Side-chain changes in a nanobody against a barstar domain protein

Our starting design is a 121-residue nanobody, modelled against a barstar (barnase inhibitor) domain-containing protein from Enterococcaceae. Every structure and outcome here is computed, and none comes from an experiment.

The target sequence is MKNQIKRISLQEESKIKSELRIEGYFVTEINATALTDDKTYLAEMKRAFEYNGNIENFNWLDDVMTDLYWLKNDKGYILFINNAQSIVYPYPENAPNNFSRVLFWMEFWEEEVENVVMGGKKKKFDVYLVY

The starting nanobody, numbered sequentially along its chain rather than by an antibody scheme, is QVQLVESGGGLVQAGGSLRLSCAASGFTHEIIGEHWYRQAPGKEREWVAAINLEIDSTHYADSVKGRFTISRDNAKNTVYLQMNSLKPEDTAVYYCNVYELTDDGIIHLYWGQGTQVTVSS

Structure prediction before any mutation:
Amino acid sequence: MKNQIKRISLQEESKIKSELRIEGYFVTEINATALTDDKTYLAEMKRAFEYNGNIENFNWLDDVMTDLYWLKNDKGYILFINNAQSIVYPYPENAPNNFSRVLFWMEFWEEEVENVVMGGKKKKFDVYLVY
Amino acid sequence: QVQLVESGGGLVQAGGSLRLSCAASGFTHEIIGEHWYRQAPGKEREWVAAINLEIDSTHYADSVKGRFTISRDNAKNTVYLQMNSLKPEDTAVYYCNVYELTDDGIIHLYWGQGTQVTVSS
């Protein structure tokens, strides 16, 4: 199984979210237009994944996103990125390095968690780009 | 199978120019975006430039704006990165990255093996 990026329409979003929640996934979303600089990116990811501590830099964010234990979800994580079109391309124009971090998190949960975390288990981490 | 082959890297003195190429083959679905990334030793991979093929727009990291130009030759299925006014800070392995959109909405990402650019002072 591979973690995937899917492009969907706004019309499909509600049904897909509902189905994924019924299957037991943690489903969350961000608005791409809110990602205007490093600070807003960190804050938006912190809010979306319900982390209550501090995140002061991207290395810290990576530590948070490769942990997620407080979500208590055995099945995995689904991230919806709304308004992806409004940032010109599926990834925010102003934060393309930050999308490479999303790719890193997806790869971590797909494979590397079993290599680097004792007792670590693969989980789904899928991204939906809503147009 | 999809293949991406980068070329055009090498050793150049500061202030010089290089043109990188990324030749793509084996795609069976729509390519919607093409990117260049770079990674210097001991540093994280950094986005450099992109072409959004859905709206025909180009985008650049602040550190390369005005010096680098991304372009594409549709007939050759090849993306280029023209790098002018090179600085030692531009020394890195440069990677081509392509986004393919399948008929069922899956976006597949493909990476080249990279080409070394070394800028000496």

The binder's CDR3 lies along a target strand, its Gly105 and Ile107 forming backbone hydrogen bonds with target Arg7 and Ile5. CDR2 meets target Val88 and Tyr89, while binder Glu54 and Glu44 form salt bridges with target Arg7 and Arg101, respectively. Each mutant is built on the best design so far, the working design, and compared with it.

We begin with p.Gly33Trp/p.Tyr99Met. Gly33, in CDR1, has no stable contact, while Tyr99, in CDR3, rests on target Phe99. Adding this pair should make binding much weaker. No reliable pose emerges. Crowding by tryptophan or loss of the tyrosine ring could be responsible.

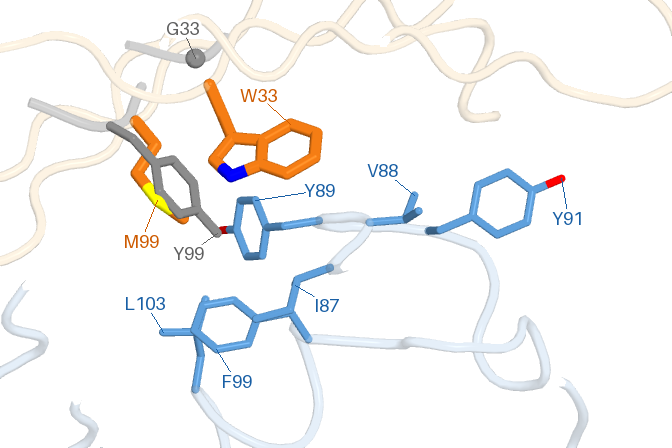
Here is p.Gly33Trp/p.Tyr99Met near target Val88, Tyr89 and Phe99, with old side chains gray, new ones orange and target residues blue. Each close-up shows one of several predicted models, with close polar atoms joined by dashes; some don't hold up in repeat predictions, and the text doesn't count them.

Next, p.Asn52Asp changes a CDR2 residue lying against target Val88 and Tyr89. For this mutant, predicted association is favored over the working design. Asp52 keeps the Val88 contact and hydrogen-bonds to target Ser86, while binder Ile32 and Ile107 reach target Ile87. A carboxylate is a strong hydrogen-bond acceptor, which may explain the gain. We carry it forward.

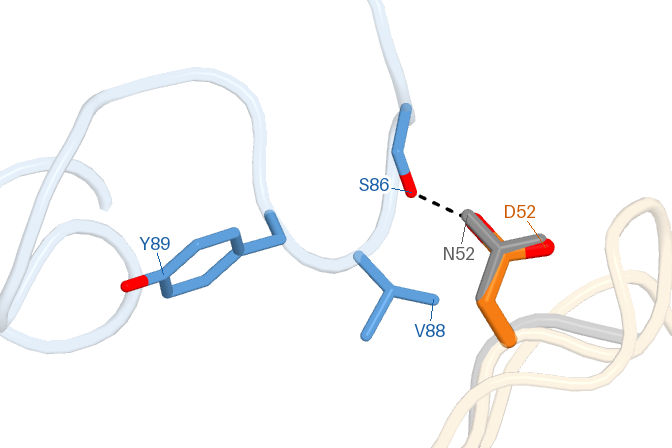
The p.Asn52Asp replacement is shown with target Ser86, Val88 and Tyr89.

In CDR3, p.Leu109Ile alters a side chain touching target Leu103. The modelled grip neither tightens nor loosens. Isoleucine makes the same contact, so either hydrophobic shape seems to serve. Leu109 stays.

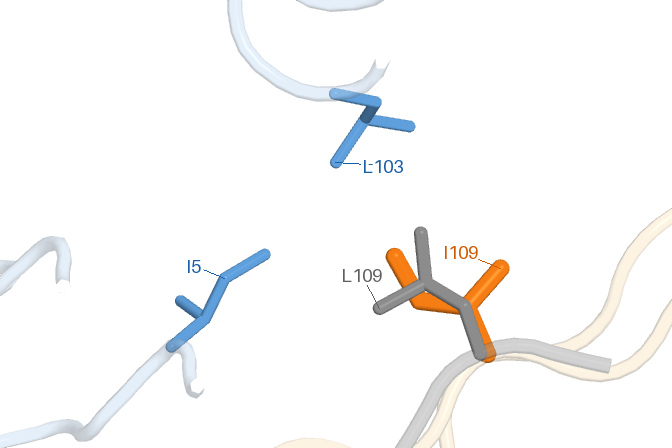
The p.Leu109Ile replacement appears beside target Ile5 and Leu103.

With p.Glu54Arg we reverse the CDR2 charge that pairs with target Arg7. This should make binding much weaker. The model finds no dependable pose, probably because an attraction has become a repulsion between two arginines.

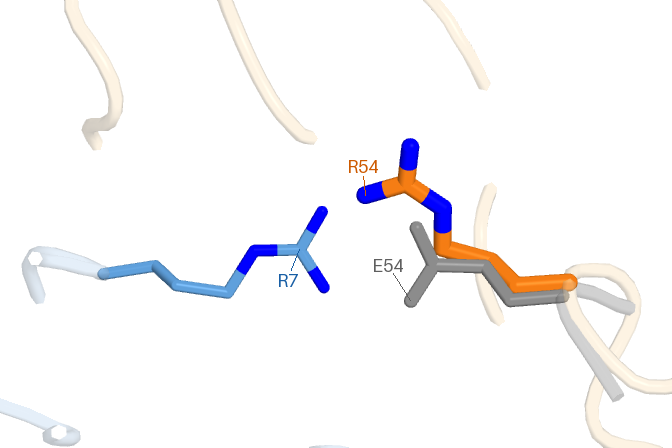
Overlaid on the earlier pose, p.Glu54Arg is drawn with target Arg7.

Now take p.Ile107Lys. Besides its backbone bond, Ile107 nestles against target Ile5 and Ile87. Predicted association is strongly disfavored relative to the working design. The placement becomes uncertain, plausibly because a charge is costly to bury among hydrophobic groups.

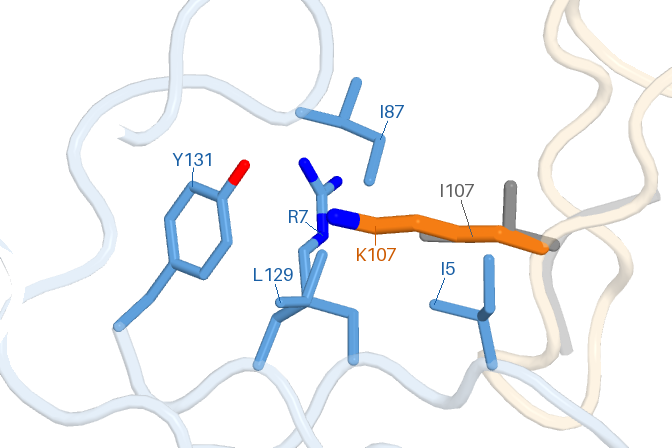
This overlay on the earlier pose shows p.Ile107Lys among target Ile5, Arg7, Ile87 and Leu129.

In p.His59Asp/p.Asp104Glu, the CDR2 histidine leans on target Tyr89 and the CDR3 aspartate just grazes target Lys6. The computed grip loosens greatly, with no credible pose. Losing the histidine ring looks the more drastic change, but the two are not separated.

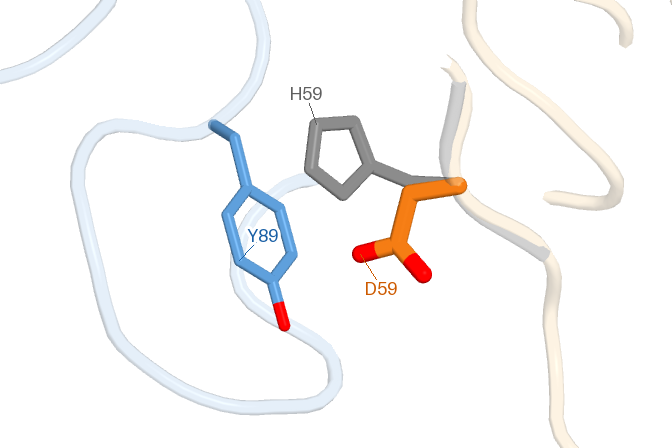
The p.His59Asp replacement is placed on the earlier pose beside target Tyr89.

We return to the isoleucine against target Ile5 and Ile87 with p.Ile107Trp. Adding it should weaken binding sharply. The complex has no trustworthy arrangement. Tryptophan is hydrophobic but much bulkier, so size and shape appear to matter too.

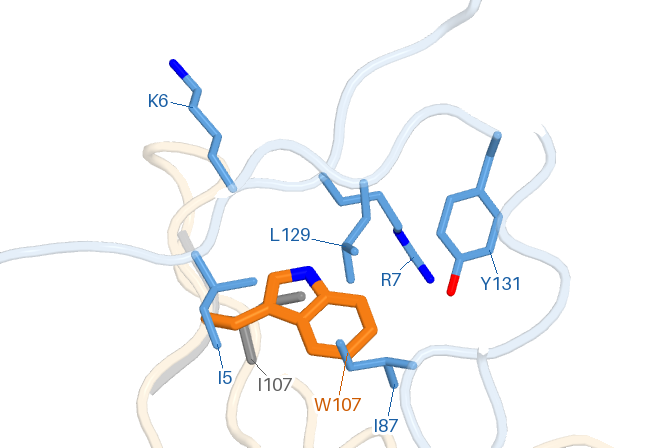
Laid onto the earlier pose, p.Ile107Trp appears with target Ile5, Arg7, Ile87 and Tyr131.

The p.Asp104Ile mutant replaces the aspartate that brushes target Lys6. Its predicted association is disfavored relative to the working design. Ile104 finds no lasting partner. Perhaps a charge near the lysine helps, though so faint a contact explains little.

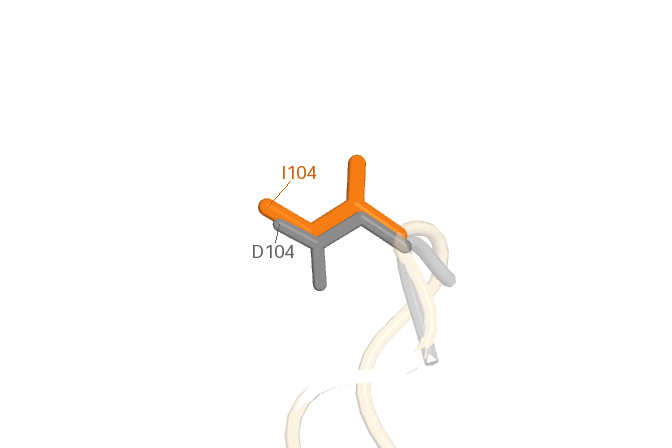
This view of p.Asp104Ile has no target residue near enough to draw.

Consider p.Tyr99Ile, at a tyrosine that now rests on target Ile87. The expected grip is about unchanged. Isoleucine only skims target Val88, and binder Asp62 approaches the like-charged target Glu93. The tyrosine seems to add little that a smaller hydrophobe cannot, but we retain it.

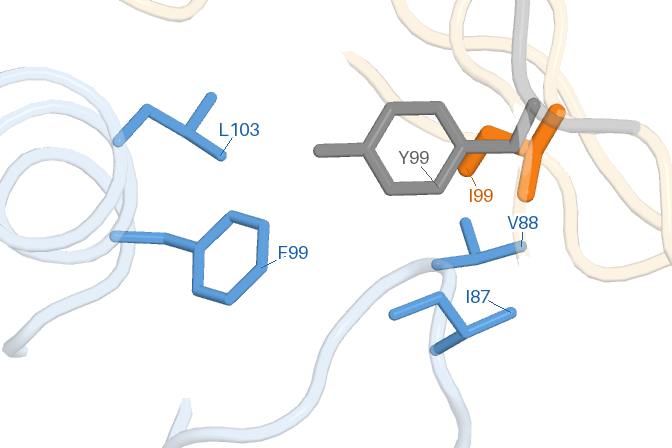
The p.Tyr99Ile replacement is shown with target Ile87, Val88, Phe99 and Leu103.

Both halves of p.Thr28Lys/p.Gly33Asp lie in CDR1, where Thr28 has no regular partner and Gly33 lightly touches target Val88. Adding them should make binding tighter. The pose shifts: Asp33 hydrogen-bonds to target Tyr89 and packs against it, binder His35 and Ala50 join that ring, and binder Trp47 meets target Pro90. Binder Asp52 gives up target Ser86 and Val88, and binder Ile32 leaves target Ile87. Lys28 makes no steady contact, so the aspartate is the likelier contributor, though it is never tested alone. Both are carried forward.

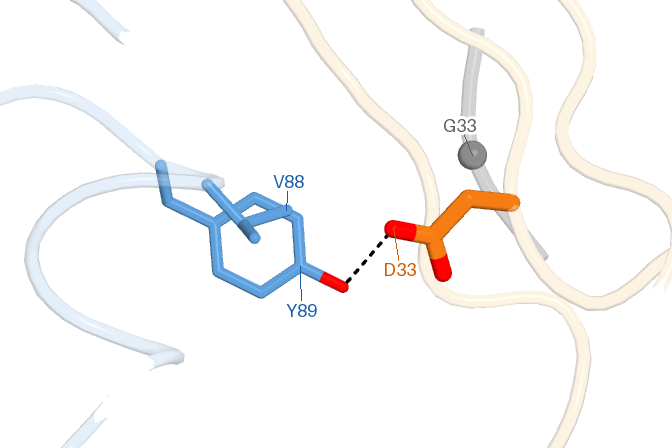
The p.Gly33Asp replacement is drawn with target Val88 and Tyr89.

Then comes p.His59Phe/p.Leu101Trp, changing the histidine on target Tyr89 and a CDR3 leucine lying along target Arg7. Predicted association is heavily disfavored, and no convincing pose appears. Either the histidine's lost polarity or the tryptophan's bulk might be the cause.

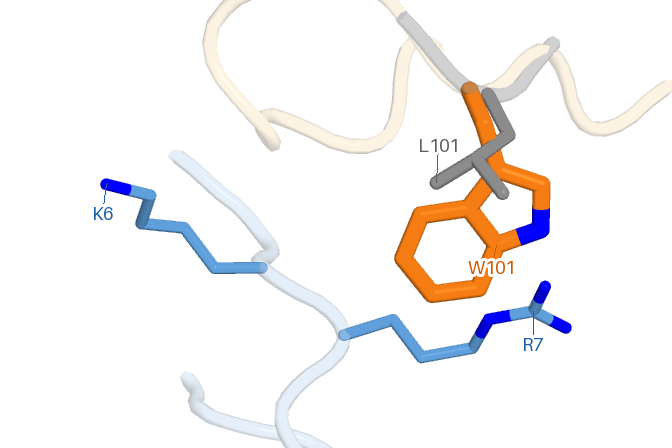
On the earlier pose, p.Leu101Trp is shown near target Lys6 and Arg7.

With p.Tyr99Trp we revisit the tyrosine, which in the shifted pose contacts target Val88. The modelled grip tightens. Tryptophan spans target Val88, Phe99 and Leu129, while binder Trp47 gains target Tyr89 and binder His35 leaves target Val88. The broader ring probably covers hydrophobic surface that tyrosine and isoleucine do not fill. This becomes the working design.

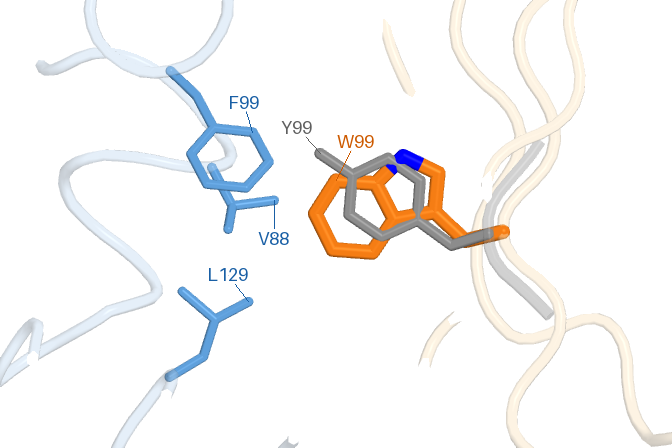
The p.Tyr99Trp replacement appears among target Val88, Phe99 and Leu129.

In p.Ile107Asn, the isoleucine being replaced now sits against target Ile5 and Arg7. Binding should become far weaker. The pose is unresolved. Asparagine is similar in size but polar, which, alongside lysine and tryptophan, suggests a need for a medium-sized hydrophobe.

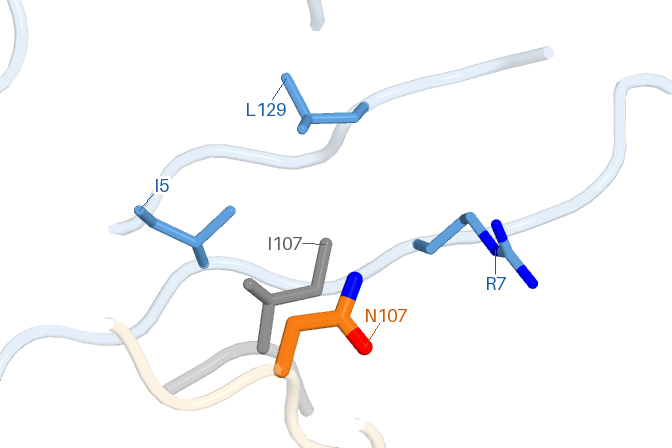
Superimposed on the earlier pose, p.Ile107Asn is drawn with target Ile5, Arg7 and Leu129.

The p.Trp99Glu/p.Gly105Pro mutant alters the ring covering target Val88, Phe99 and Leu129, and the glycine bonded to target Arg7. Its predicted association is strongly disfavored, with no settled pose. Glutamate brings charge to a hydrophobic patch, while proline restricts the backbone and lacks an amide hydrogen. Either could suffice.

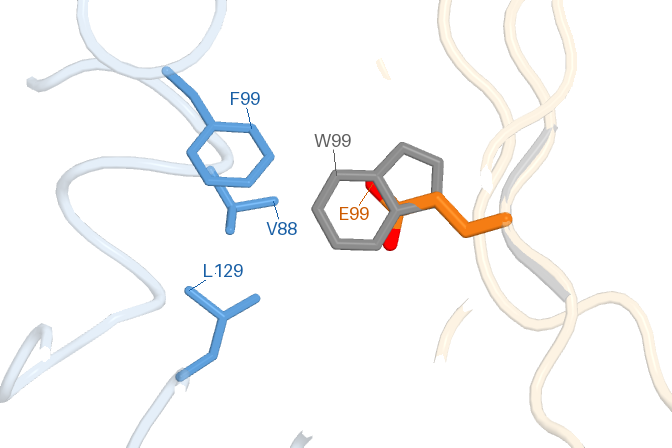
The p.Trp99Glu replacement is overlaid on the earlier pose with target Val88, Phe99 and Leu129.

Now p.Leu101Ile/p.Ile107Ala changes two residues that contact target Arg7, the second also touching target Ile5. The computed grip loosens greatly, and the binder cannot be placed reliably. Alanine may be too small, consistent with the other replacements at 107, but Ile101 could share the blame.

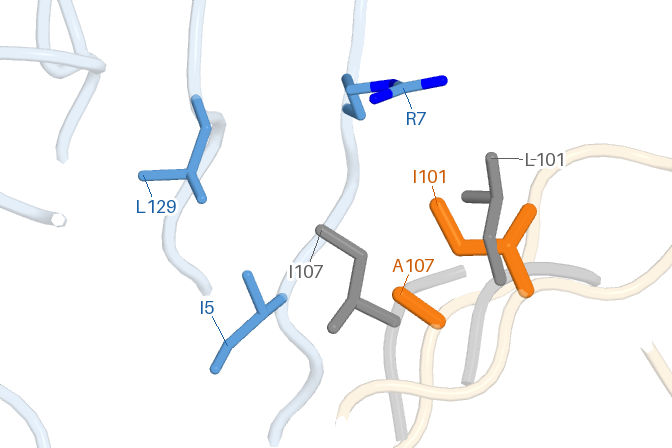
This overlay on the earlier pose shows p.Leu101Ile/p.Ile107Ala with target Ile5, Arg7 and Leu129.

In CDR1, p.His35Val replaces a ring resting on target Tyr89. Adding it should make binding weaker. Valine makes no stable contact, and binder Asp33 stops packing on that tyrosine, although binder Lys65 gains a salt bridge to target Glu93. Valine is probably too short to support the cluster around the tyrosine.

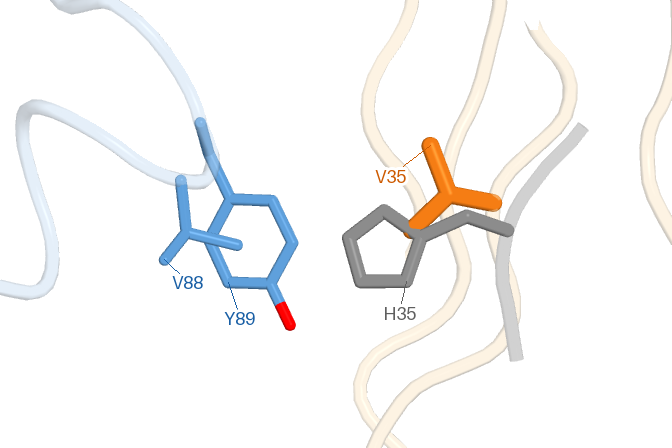
The p.His35Val replacement is shown beside target Val88 and Tyr89.

The p.Trp99Phe/p.Gly105Gln mutant changes the tryptophan on target Val88, Phe99 and Leu129, and the glycine paired with target Arg7. Predicted association is strongly disfavored relative to the working design. The new phenylalanine keeps the first two contacts but misses target Leu129. Gln105 preserves the backbone bond, while binder Leu109 loses target Ile5 and binder His35 regains target Val88. Reduced packing may contribute, as may strain from replacing a flexible glycine.

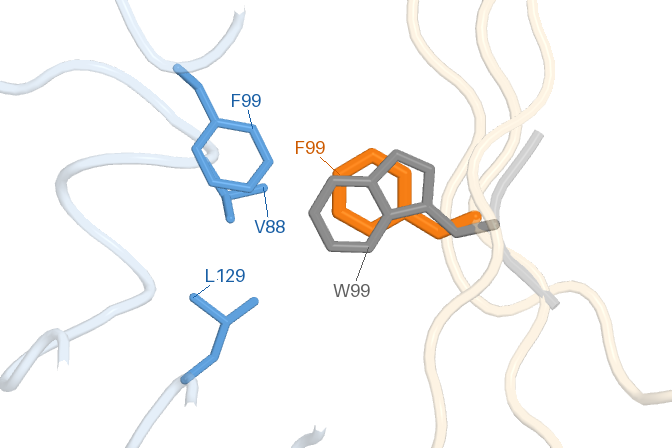
The p.Trp99Phe replacement is drawn with target Val88, Phe99 and Leu129.

The best design overall carries p.Thr28Lys/p.Gly33Asp/p.Asn52Asp/p.Tyr99Trp. It is predicted to bind far better than the start, with a confidently modelled interface.

Its sequence is QVQLVESGGGLVQAGGSLRLSCAASGFKHEIIDEHWYRQAPGKEREWVAAIDLEIDSTHYADSVKGRFTISRDNAKNTVYLQMNSLKPEDTAVYYCNVWELTDDGIIHLYWGQGTQVTVSS

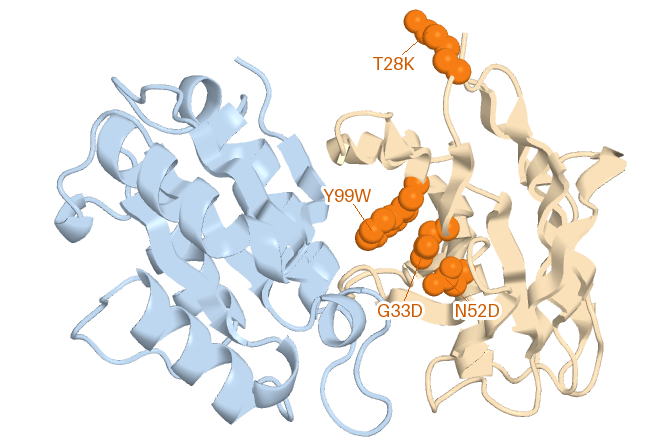
The whole final complex has the target in pale blue, the binder in pale orange and side chains differing from the start as orange spheres.

So what does this target want? Along its Ile5 to Arg7 strand, the predictions favor backbone pairing from binder Gly105 and Ile107, a medium-sized hydrophobe at 107, and a negative charge at 54 facing the arginine. Leucine or isoleucine serves at binder 109, against target Leu103. The patch of target Val88, Phe99 and Leu129 is best covered by tryptophan at binder 99. Around target Tyr89, the favored design hydrogen-bonds through Asp33 and Asp52 and packs His35, Trp47, Ala50 and His59 against the ring. Its Glu44 salt bridge to target Arg101 persists but is never varied.

The predictions argue against a positive charge at binder 54, a charged, polar or bulky residue at 107, valine at 35 and isoleucine at 104. They also favor leaving binder His59, Leu101 and Gly105 alone, though more tentatively, since those are only ever changed alongside another residue.